Substitutions in a minibinder against bacterial guanylate kinase

The starting design is an 82-residue helical minibinder that rests against a bacterial guanylate kinase, mainly through its third and fourth helices.

Target sequence: MKGKIFVISAPSGTGKTTIQKLLLEAIPSLKSITTCTTRKPRIGEKNGIDYKFLTEKDFKEKIKNGEFLEYANVYGNFYGTPKKEVMEKLKKGENVLLVIDTQGGMSVKKIFPDAILIGILPPSAKEQEKRLKKRGDVSKEEIKRRLEAAKEERKTLLKYYNYRVINKEIKETVEKIKKFIEKLLEKGVKK

Starting design: SRRRISRILDRAIRRAAGLSAAERRALLRRMRRVARRFDPEDAHIMRSAIRNAERDPGYFRQALIIVLLHIEDALEELRRRQ

Backbone model:
């Protein structure tokens, strides 16, 4: 019997790492996969826990060897989901939570049509724009690129994702997603 | 009413494997009517789920759940405004 894949996609700055942590705590049967990335660790991030931090060379070698279930370039950094770990958990009947961008989510859905794609949206496009502009560590040109990418992400979430939640309060967002996942995992009545 | 439809969908989710093709089609039509009463963004998601279920019975239970949860969110939002 095969486990189920749940995908969460959310814009940068949504608090998706916090949402992931709270969901994994609230649904103990749900398992995480450590994503590989080529971006440099931030202060407080630990290799093998937050991400598996790879060089670009190592990442590309894993692409060539078919080691990723999905991968995407997000703002100039690669992110990839290790195929072997996912397949092993699904084979055991375990349910897997992937927190990945919309490119990766669409790739997973193509491979696994029964994967459940969950989108987290900011309250409005204007609020999303405001959050992106507050990032003072990026140039005007990079802000413009991120705004355009955010617009495309929103289109994908609205058009193709199975379920979506407006993220006003993190705890409310987690509760809505928890209810959705639990309802999908409930067994039917046999008669 | 939305409460009655919520109960019908909740029961159908539990009995989904035992429903006939005709029963599934009737519920999908009812869910399409419900979706028309939602804001365009929600309605689009609900109709997309319904369309998937029309094309592949394996998506039927997902469609029921997605529509139910949109109804429950709307009922909860209404309750908060009172």
């Amino acid at each position: 019997m095969k486990g189920k894949i749940f995908v969460i996609s959310a814009p940068s700055g949504t608090g998706k790492t916090t949402i992931q942590k709270l969901l994994l705590e609230a649904i103990p049967s749900l398992k995480s996969i450590t994503t590989c990335t080529t971006r440099k660790p931030r202060i407080g991030e630990k290799n093998g826990i937050d991400y598996k931090f790879l060089t670009e060379k190592d990442f590309k070698e894993k692409i060539k060897n078919g080691e990723f279930l999905e991968y995407a370039n997000v703002y100039g950094n690669f992110y990839g989901t290790p195929k072997k770990e996912v397949m092993e958990k699904l084979k055991k009947g375990e349910n897997v939570l992937l927190v990945i961008d919309t490119q990766g989510g669409m790739s997973v859905k193509k491979i696994f049509p029964d994967a459940i794609l969950i989108g987290i949206l900011p309250p409005s496009a204007k609020e999303q724009e405001k959050r992106l502009k507050k990032r003072g560590d990026v140039s005007k040109e990079e802000i413009k690129r991120r705004l355009e990418a955010a617009k495309e992400e929103r289109k994908t979430l609205l058009k193709y994702y199975n379920y979506r939640v407006i993220n006003k309060e993190i705890k409310e967002t987690v509760e809505k997603i928890k209810k959705f996942i639990e309802k999908l995992l409930e067994k039917g009545v046999k008669k | 009413s939305r409460r009655r439809i919520s109960r019908i969908l909740d029961r159908a989710i539990r009995r989904a494997a035992g429903l006939s093709a005709a029963e599934r089609r009737a519920l999908l039509r009812r869910m399409r009517r419900v979706a028309r009463r939602f804001d365009p963004e929600d309605a689009h998601i609900m109709r997309s789920a319904i369309r998937n279920a029309e094309r592949d019975p394996g998506y039927f239970r997902q469609a029921l759940i997605i529509v139910l949860l949109h109804i429950e969110d709307a009922l909860e939002e209404l309750r908060r405004r009172q």

Binder helix 3 lies along target Leu158, Lys159 and Arg164. Helix 4 covers target Pro113, Ile116, Asn162 and Tyr163, together with Phe180, Lys183 and Leu184 on the target's C-terminal helix. All structures and binding changes described here are computed, not measured. Substitutions always refer to the binder, and each variant is made from and compared with the best design so far.

(1) H44S+I45F+S48N+N52E alters helix 3, where His44 touches target Lys159, Ile45 touches target Arg164, and Ser48 and Asn52 have no stable partners. The binder is now predicted to bind far more readily, and all four substitutions are kept. The pose shifts: Phe45 lies against target Leu157, Leu158 and Tyr161 through Arg164, while Ser44 meets Leu158. Asn48 hydrogen-bonds to the target backbone at Leu158, Lys159 and Tyr161, and Glu52 forms a salt bridge with target Lys109 and a hydrogen bond with Asn162. Broader packing and new polar anchors probably combine, though their shares cannot be separated.

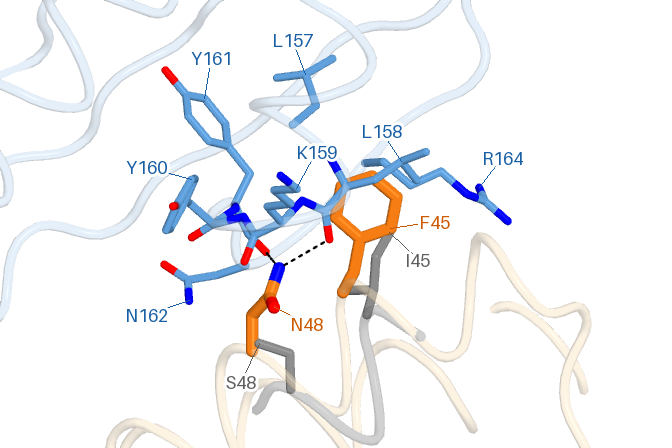
I45F and S48N beside target Leu157 through Asn162 and Arg164, with old side chains gray, new ones orange and target residues blue. Here and below, any dashes link polar atoms that lie close in one sampled model; the text counts only contacts that most of the models share.

(2) H70N replaces a helix 4 histidine that contacts target Tyr163 and hydrogen-bonds to the Asn162 backbone. Our calculations indicate that it favors complex formation, and it is carried forward. Asn70 retains the hydrogen bond without the Tyr163 contact, and salt bridges appear from binder Asp10 to target Lys187 and from Glu41 to target Arg164. The compact amide may let the helices settle more comfortably.

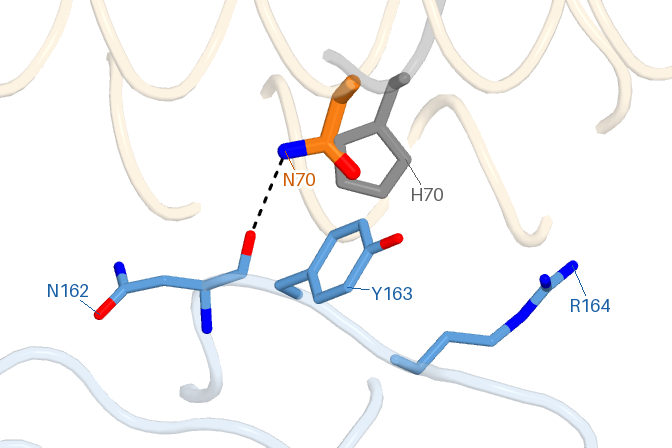
H70N with target Asn162, Tyr163 and Arg164.

(3) N48L+R61Q changes two residues that hydrogen-bond to the target backbone, Asn48 at Leu158, Lys159 and Tyr161, and Arg61 at Lys187 and Gly188. The predicted effect on affinity is strongly detrimental, and the pair is dropped. No reliable binding mode emerges. Leucine's side chain cannot form hydrogen bonds, a plausible cause, although the shorter Gln61 may contribute.

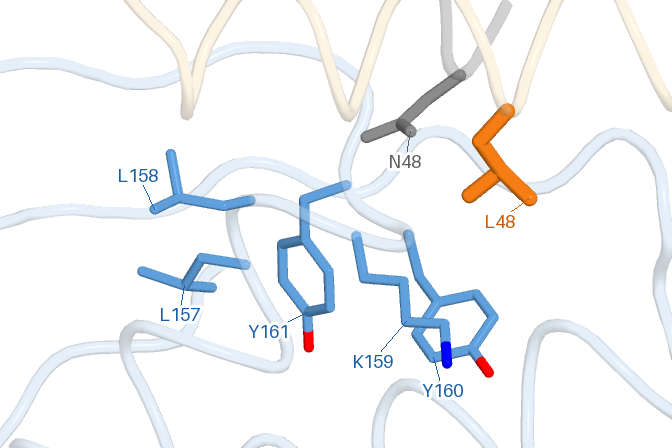
N48L, laid onto the earlier design's pose, with target Leu157 through Tyr161.

(4) D10T+R51D+L69I+N70F involves Asp10, paired with target Lys187; Arg51 and Asn70, bonded to the target backbone at Lys159 and Asn162; and Leu69, resting on target Phe180, Lys183 and Leu184. The variant is expected to lose much of its affinity and is discarded. Thr10 and Asp51 find no lasting partners, Phe70 only leans on target Tyr163, and Ile69 exchanges Leu184 for Tyr163. Nonpolar contact apparently fails to repay the lost polar bonds.

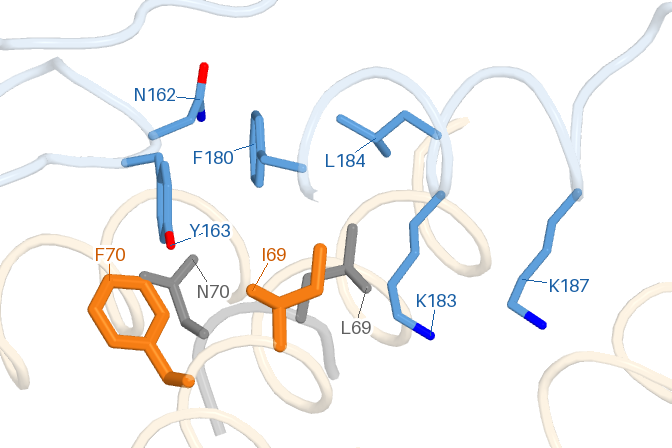
L69I and N70F with target Asn162, Tyr163, Phe180, Lys183, Leu184 and Lys187.

(5) E41Y+Q62N+N70E+E72R affects the salt bridges from Glu41 to target Arg154 and Arg164 and from Glu72 to target Lys183. It also affects the hydrogen bonds from Gln62 to target Lys4 and Asp114 and from Asn70 to target Asn162. Modelled binding is much weaker, and the set is not kept. The binder's placement becomes uncertain. Arg72 would put like charges together at Lys183, but any of the four could be responsible.

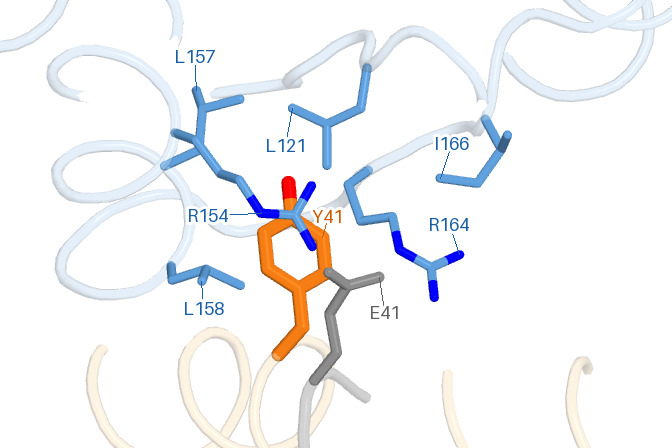
E41Y, laid onto the earlier design's pose, with target Arg154, Leu157, Leu158 and Arg164.

(6) N48I+E52Q alters Asn48, bonded to the target backbone around Lys159, and Glu52, paired with target Lys109. Our calculations indicate that this strongly disfavors complex formation, so it is set aside. No dependable pose is found. Isoleucine lacks the amide and glutamine lacks the charge, so two anchors are probably weakened at once.

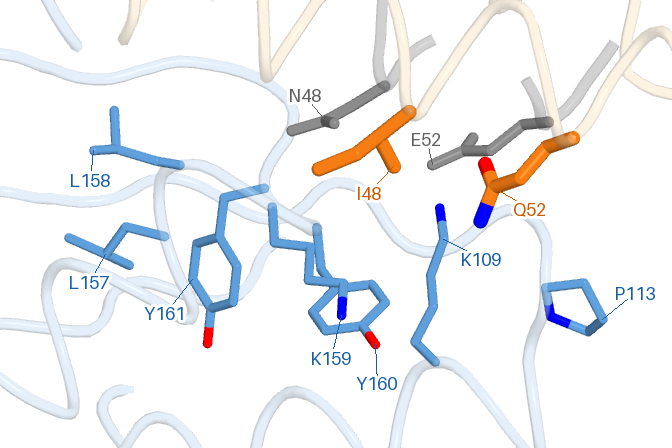
N48I and E52Q, laid onto the earlier design's pose, with target Lys109, Pro113 and Leu157 through Tyr161.

(7) Y59N+E72D shortens Tyr59, which lies on target Pro113 and Asp114, and Glu72, the partner of target Lys183. Little effect on affinity is expected, and the best design so far stands. Asn59 only grazes its neighbors and Asp72 loses the salt bridge, while Ile65 and Ile66 gain contacts with the target's C-terminal helix. Either the lost interactions are minor or the new packing offsets them.

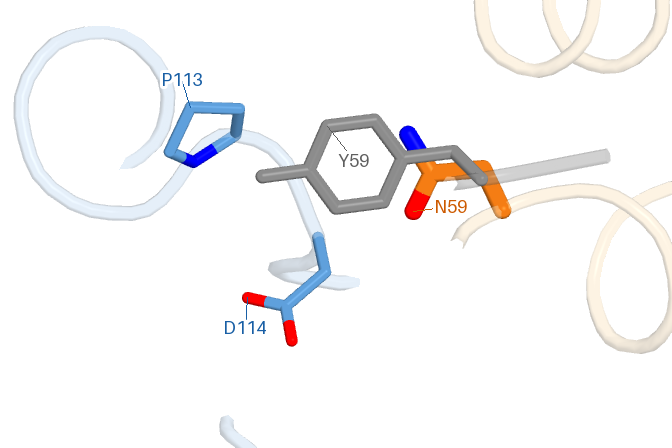
Y59N with target Pro113 and Asp114.

(8) F45I+N70S replaces the ring spanning target Leu157, Leu158 and Tyr161 through Arg164, along with the amide bonded to the Asn162 backbone. The variant is predicted to lose affinity sharply and is dropped. It cannot be placed with confidence. Branched isoleucine may fit the patch poorly, or serine may be too short to reach the backbone.

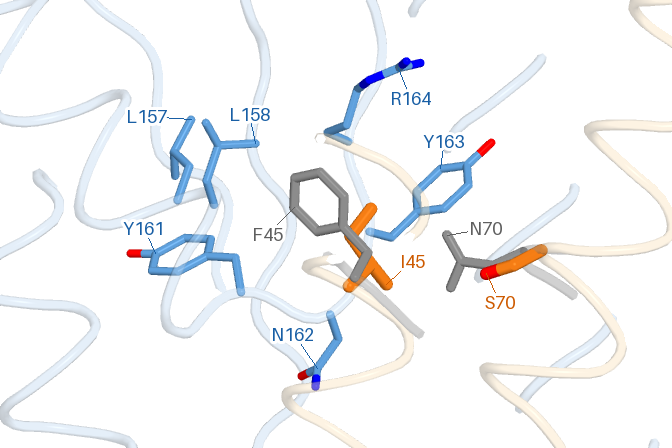
F45I and N70S, laid onto the earlier design's pose, with target Leu157, Leu158 and Tyr161 through Arg164.

(9) E41Y+F45V+E52I+E72A changes the same ring and three glutamates that pair with target Arg154, Arg164, Lys109 and Lys183. The binder is predicted to bind far less readily, and nothing is carried forward. Its position on the target is unresolved. Losing so much charge complementarity together with the ring is the likely reason.

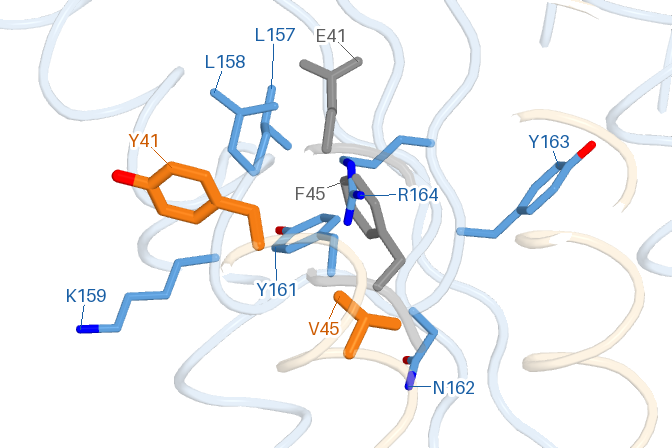
F45V and E41Y with target Leu157 through Lys159 and Tyr161 through Arg164.

(10) E52R+I65P concerns Glu52, bound to target Lys109 and Asn162, and Ile65, which contacts target Leu184 and Lys187. Our calculations indicate that complex formation is heavily disfavored, and the pair is discarded. No well-defined complex results. Arginine could repel Lys109 and proline could kink helix 4, and either might suffice.

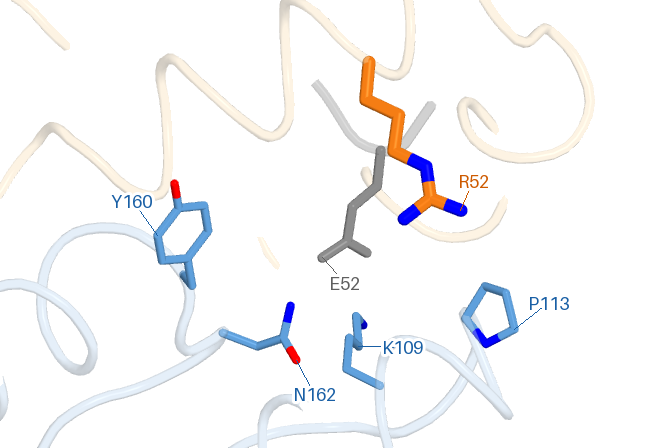
E52R with target Lys109, Pro113, Tyr160 and Asn162.

(11) Y59L+L69V trims Tyr59, on target Pro113 and Asp114, and Leu69, on target Phe180, Lys183 and Leu184. The computed effect on affinity is beneficial, and this becomes the best design so far. Leu59 keeps both neighbors. Val69 releases Leu184, while binder Ile66 now reaches both Phe180 and Leu184. Smaller nonpolar side chains may let helix 4 seat better, though neither substitution is tested alone.

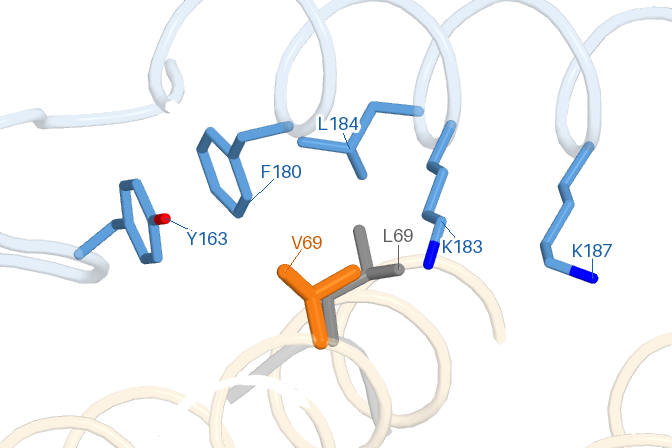
L69V with target Tyr163, Phe180, Lys183, Leu184 and Lys187.

(12) E41D+F45L modifies the glutamate bridging target Arg154 and Arg164 and the ring covering the adjacent patch. The variant is expected to keep roughly the same affinity and is not adopted. Asp41 retains the Arg154 bridge, and Leu45 covers only target Asn162 through Arg164. A sizeable aliphatic residue therefore seems able to stand in for the ring, at least alongside Asp41.

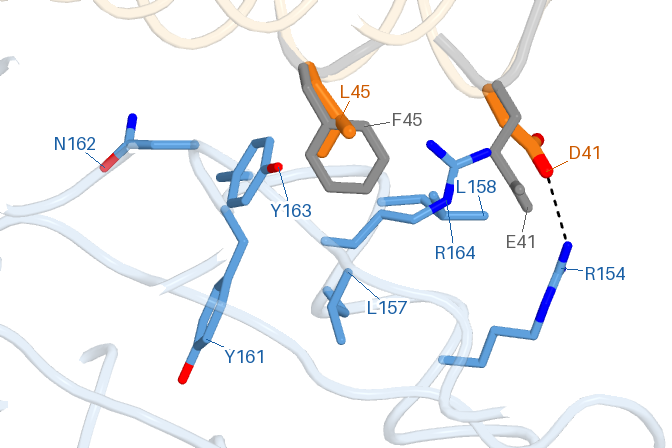
F45L and E41D with target Arg154, Leu157, Leu158 and Tyr161 through Arg164.

(13) E41Q neutralizes the residue that pairs with target Arg154 and Arg164 and touches Leu158. The binder is predicted to bind about as before, so Glu41 stays. Gln41 keeps only the Leu158 contact. These salt bridges appear to add little, perhaps because exposed charges are nearly as well satisfied by water.

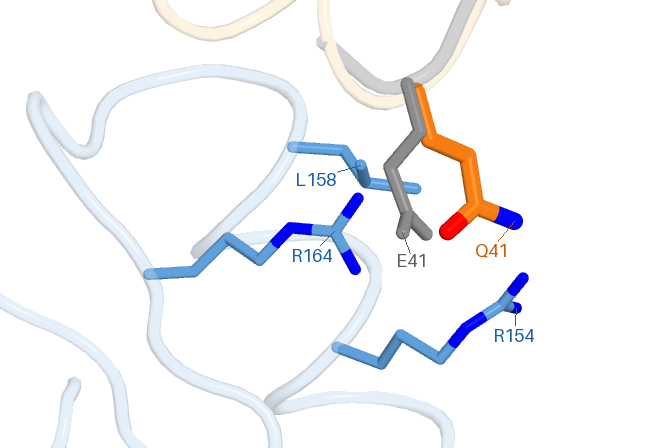
E41Q with target Arg154, Leu158 and Arg164.

(14) I65A shrinks a side chain lying against target Leu184 and Lys187. Our calculations indicate that it is about neutral toward complex formation, and it is not retained. Ala65 still touches both residues, and binder Leu68 gains contact with Lys187. The helices seem close enough here for a methyl group to serve.

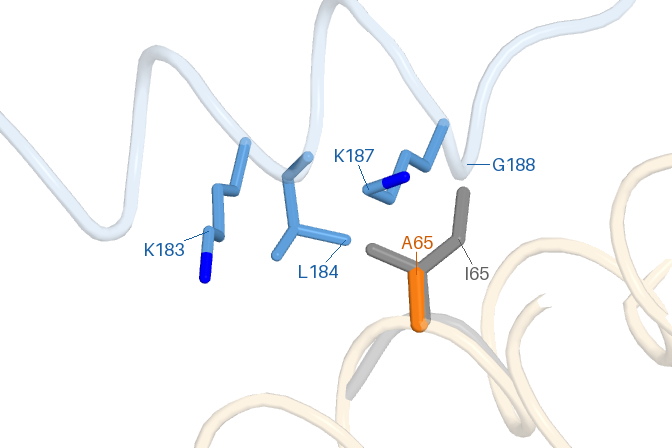
I65A with target Lys183, Leu184, Lys187 and Gly188.

(15) R47L changes a helix 3 residue with no persistent target contact. No appreciable effect on affinity is expected, and Arg47 remains. Leu47 also stays clear of the target, which probably explains the tolerance, although a few polar contacts lapse elsewhere.

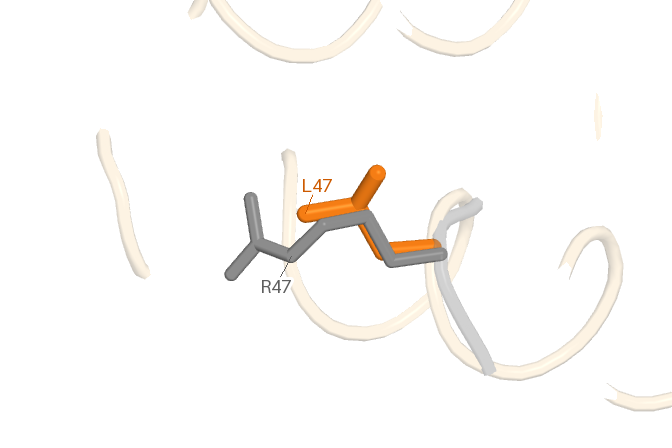
R47L, with no target residue close enough to be drawn.

(16) N48R+L59F enlarges Asn48, bonded to the target backbone at Leu158, Lys159 and Tyr161, and Leu59, on target Pro113 and Asp114. The variant is predicted to suffer a large loss of affinity and is dropped. Arg48 makes the same backbone bonds, but the pose shifts, Phe59 moves to target Ile116, and Ser44 and Phe45 lose target Leu158 and Leu157, respectively. Added bulk may displace the binder. Since tyrosine is accommodated at position 59 in earlier designs, Arg48 is the likelier cause, though this is not isolated.

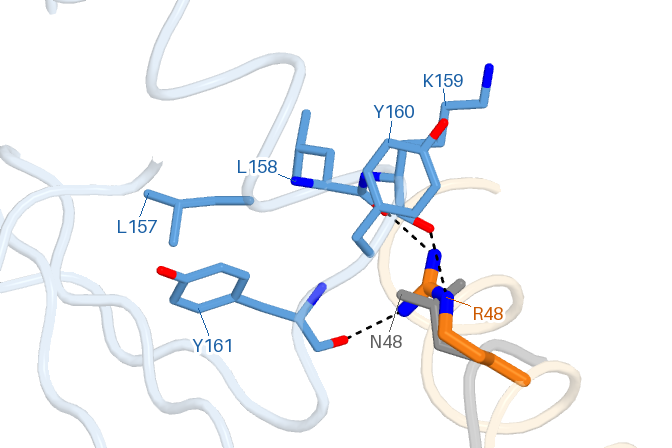
N48R with target Leu157 through Tyr161.

(17) I13A+F45S changes Ile13, which only brushes target Lys187, and Phe45, spread over target Leu157, Leu158 and Tyr161 through Arg164. Modelled binding is weaker, and the pair is not kept. Ala13 makes no lasting contact. Ser45 hydrogen-bonds to target Arg164 and the Tyr161 backbone but leaves both leucines, which probably costs more than it returns. The contacts do not explain why this loss is milder than with F45I+N70S.

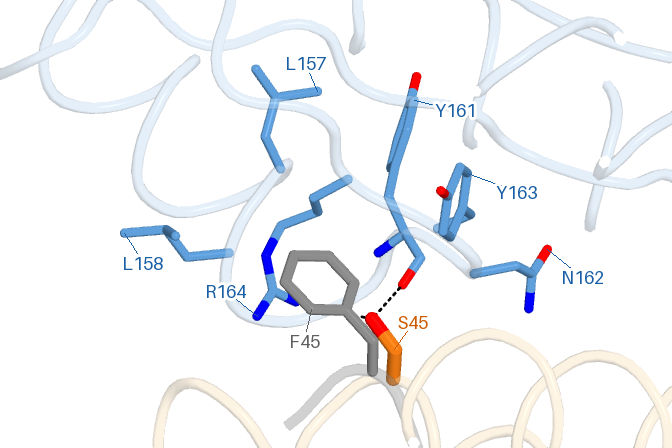
F45S with target Leu157, Leu158 and Tyr161 through Arg164.

The best design overall is variant 11, carrying H44S+I45F+S48N+N52E+Y59L+L69V+H70N. It is predicted to bind far better than the starting design, through a confidently modelled interface.

Final design: SRRRISRILDRAIRRAAGLSAAERRALLRRMRRVARRFDPEDASFMRNAIREAERDPGLFRQALIIVLVNIEDALEELRRRQ

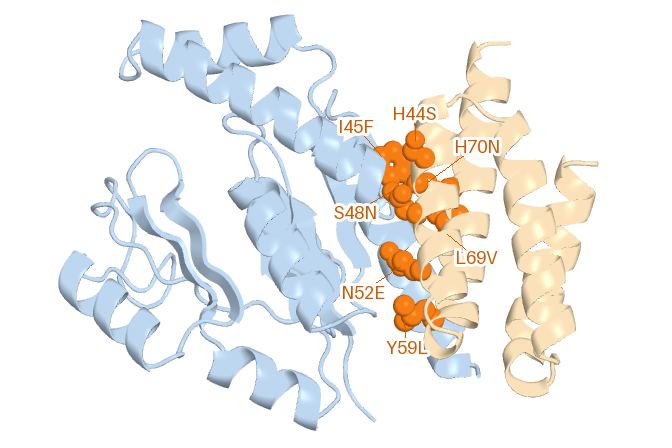
The final complex, with the target pale blue, the binder pale orange and side chains that differ from the start as orange spheres.

Against this target, the predictions favor a binder whose helix 3 grips the stretch from target Leu157 to Arg164. This calls for phenylalanine, or possibly leucine, at binder position 45, asparagine at 48 to bond to the target backbone, and glutamate at 52 facing target Lys109. On helix 4 they favor asparagine at 70 beside the target Asn162 backbone, leucine at 59 over Pro113, and Ile66 and Val69 against the Phe180 surface. Only Asn70 is shown to help on its own. The charge at 41, the bulk at 65 and the residue at 47 appear to matter little. Predicted losses accompany nonpolar residues or arginine at 48, small or β-branched residues at 45, removal of the acid at 52, phenylalanine, glutamate or serine at 70, and proline within helix 4. These are best avoided, although each is seen only in combination with other substitutions.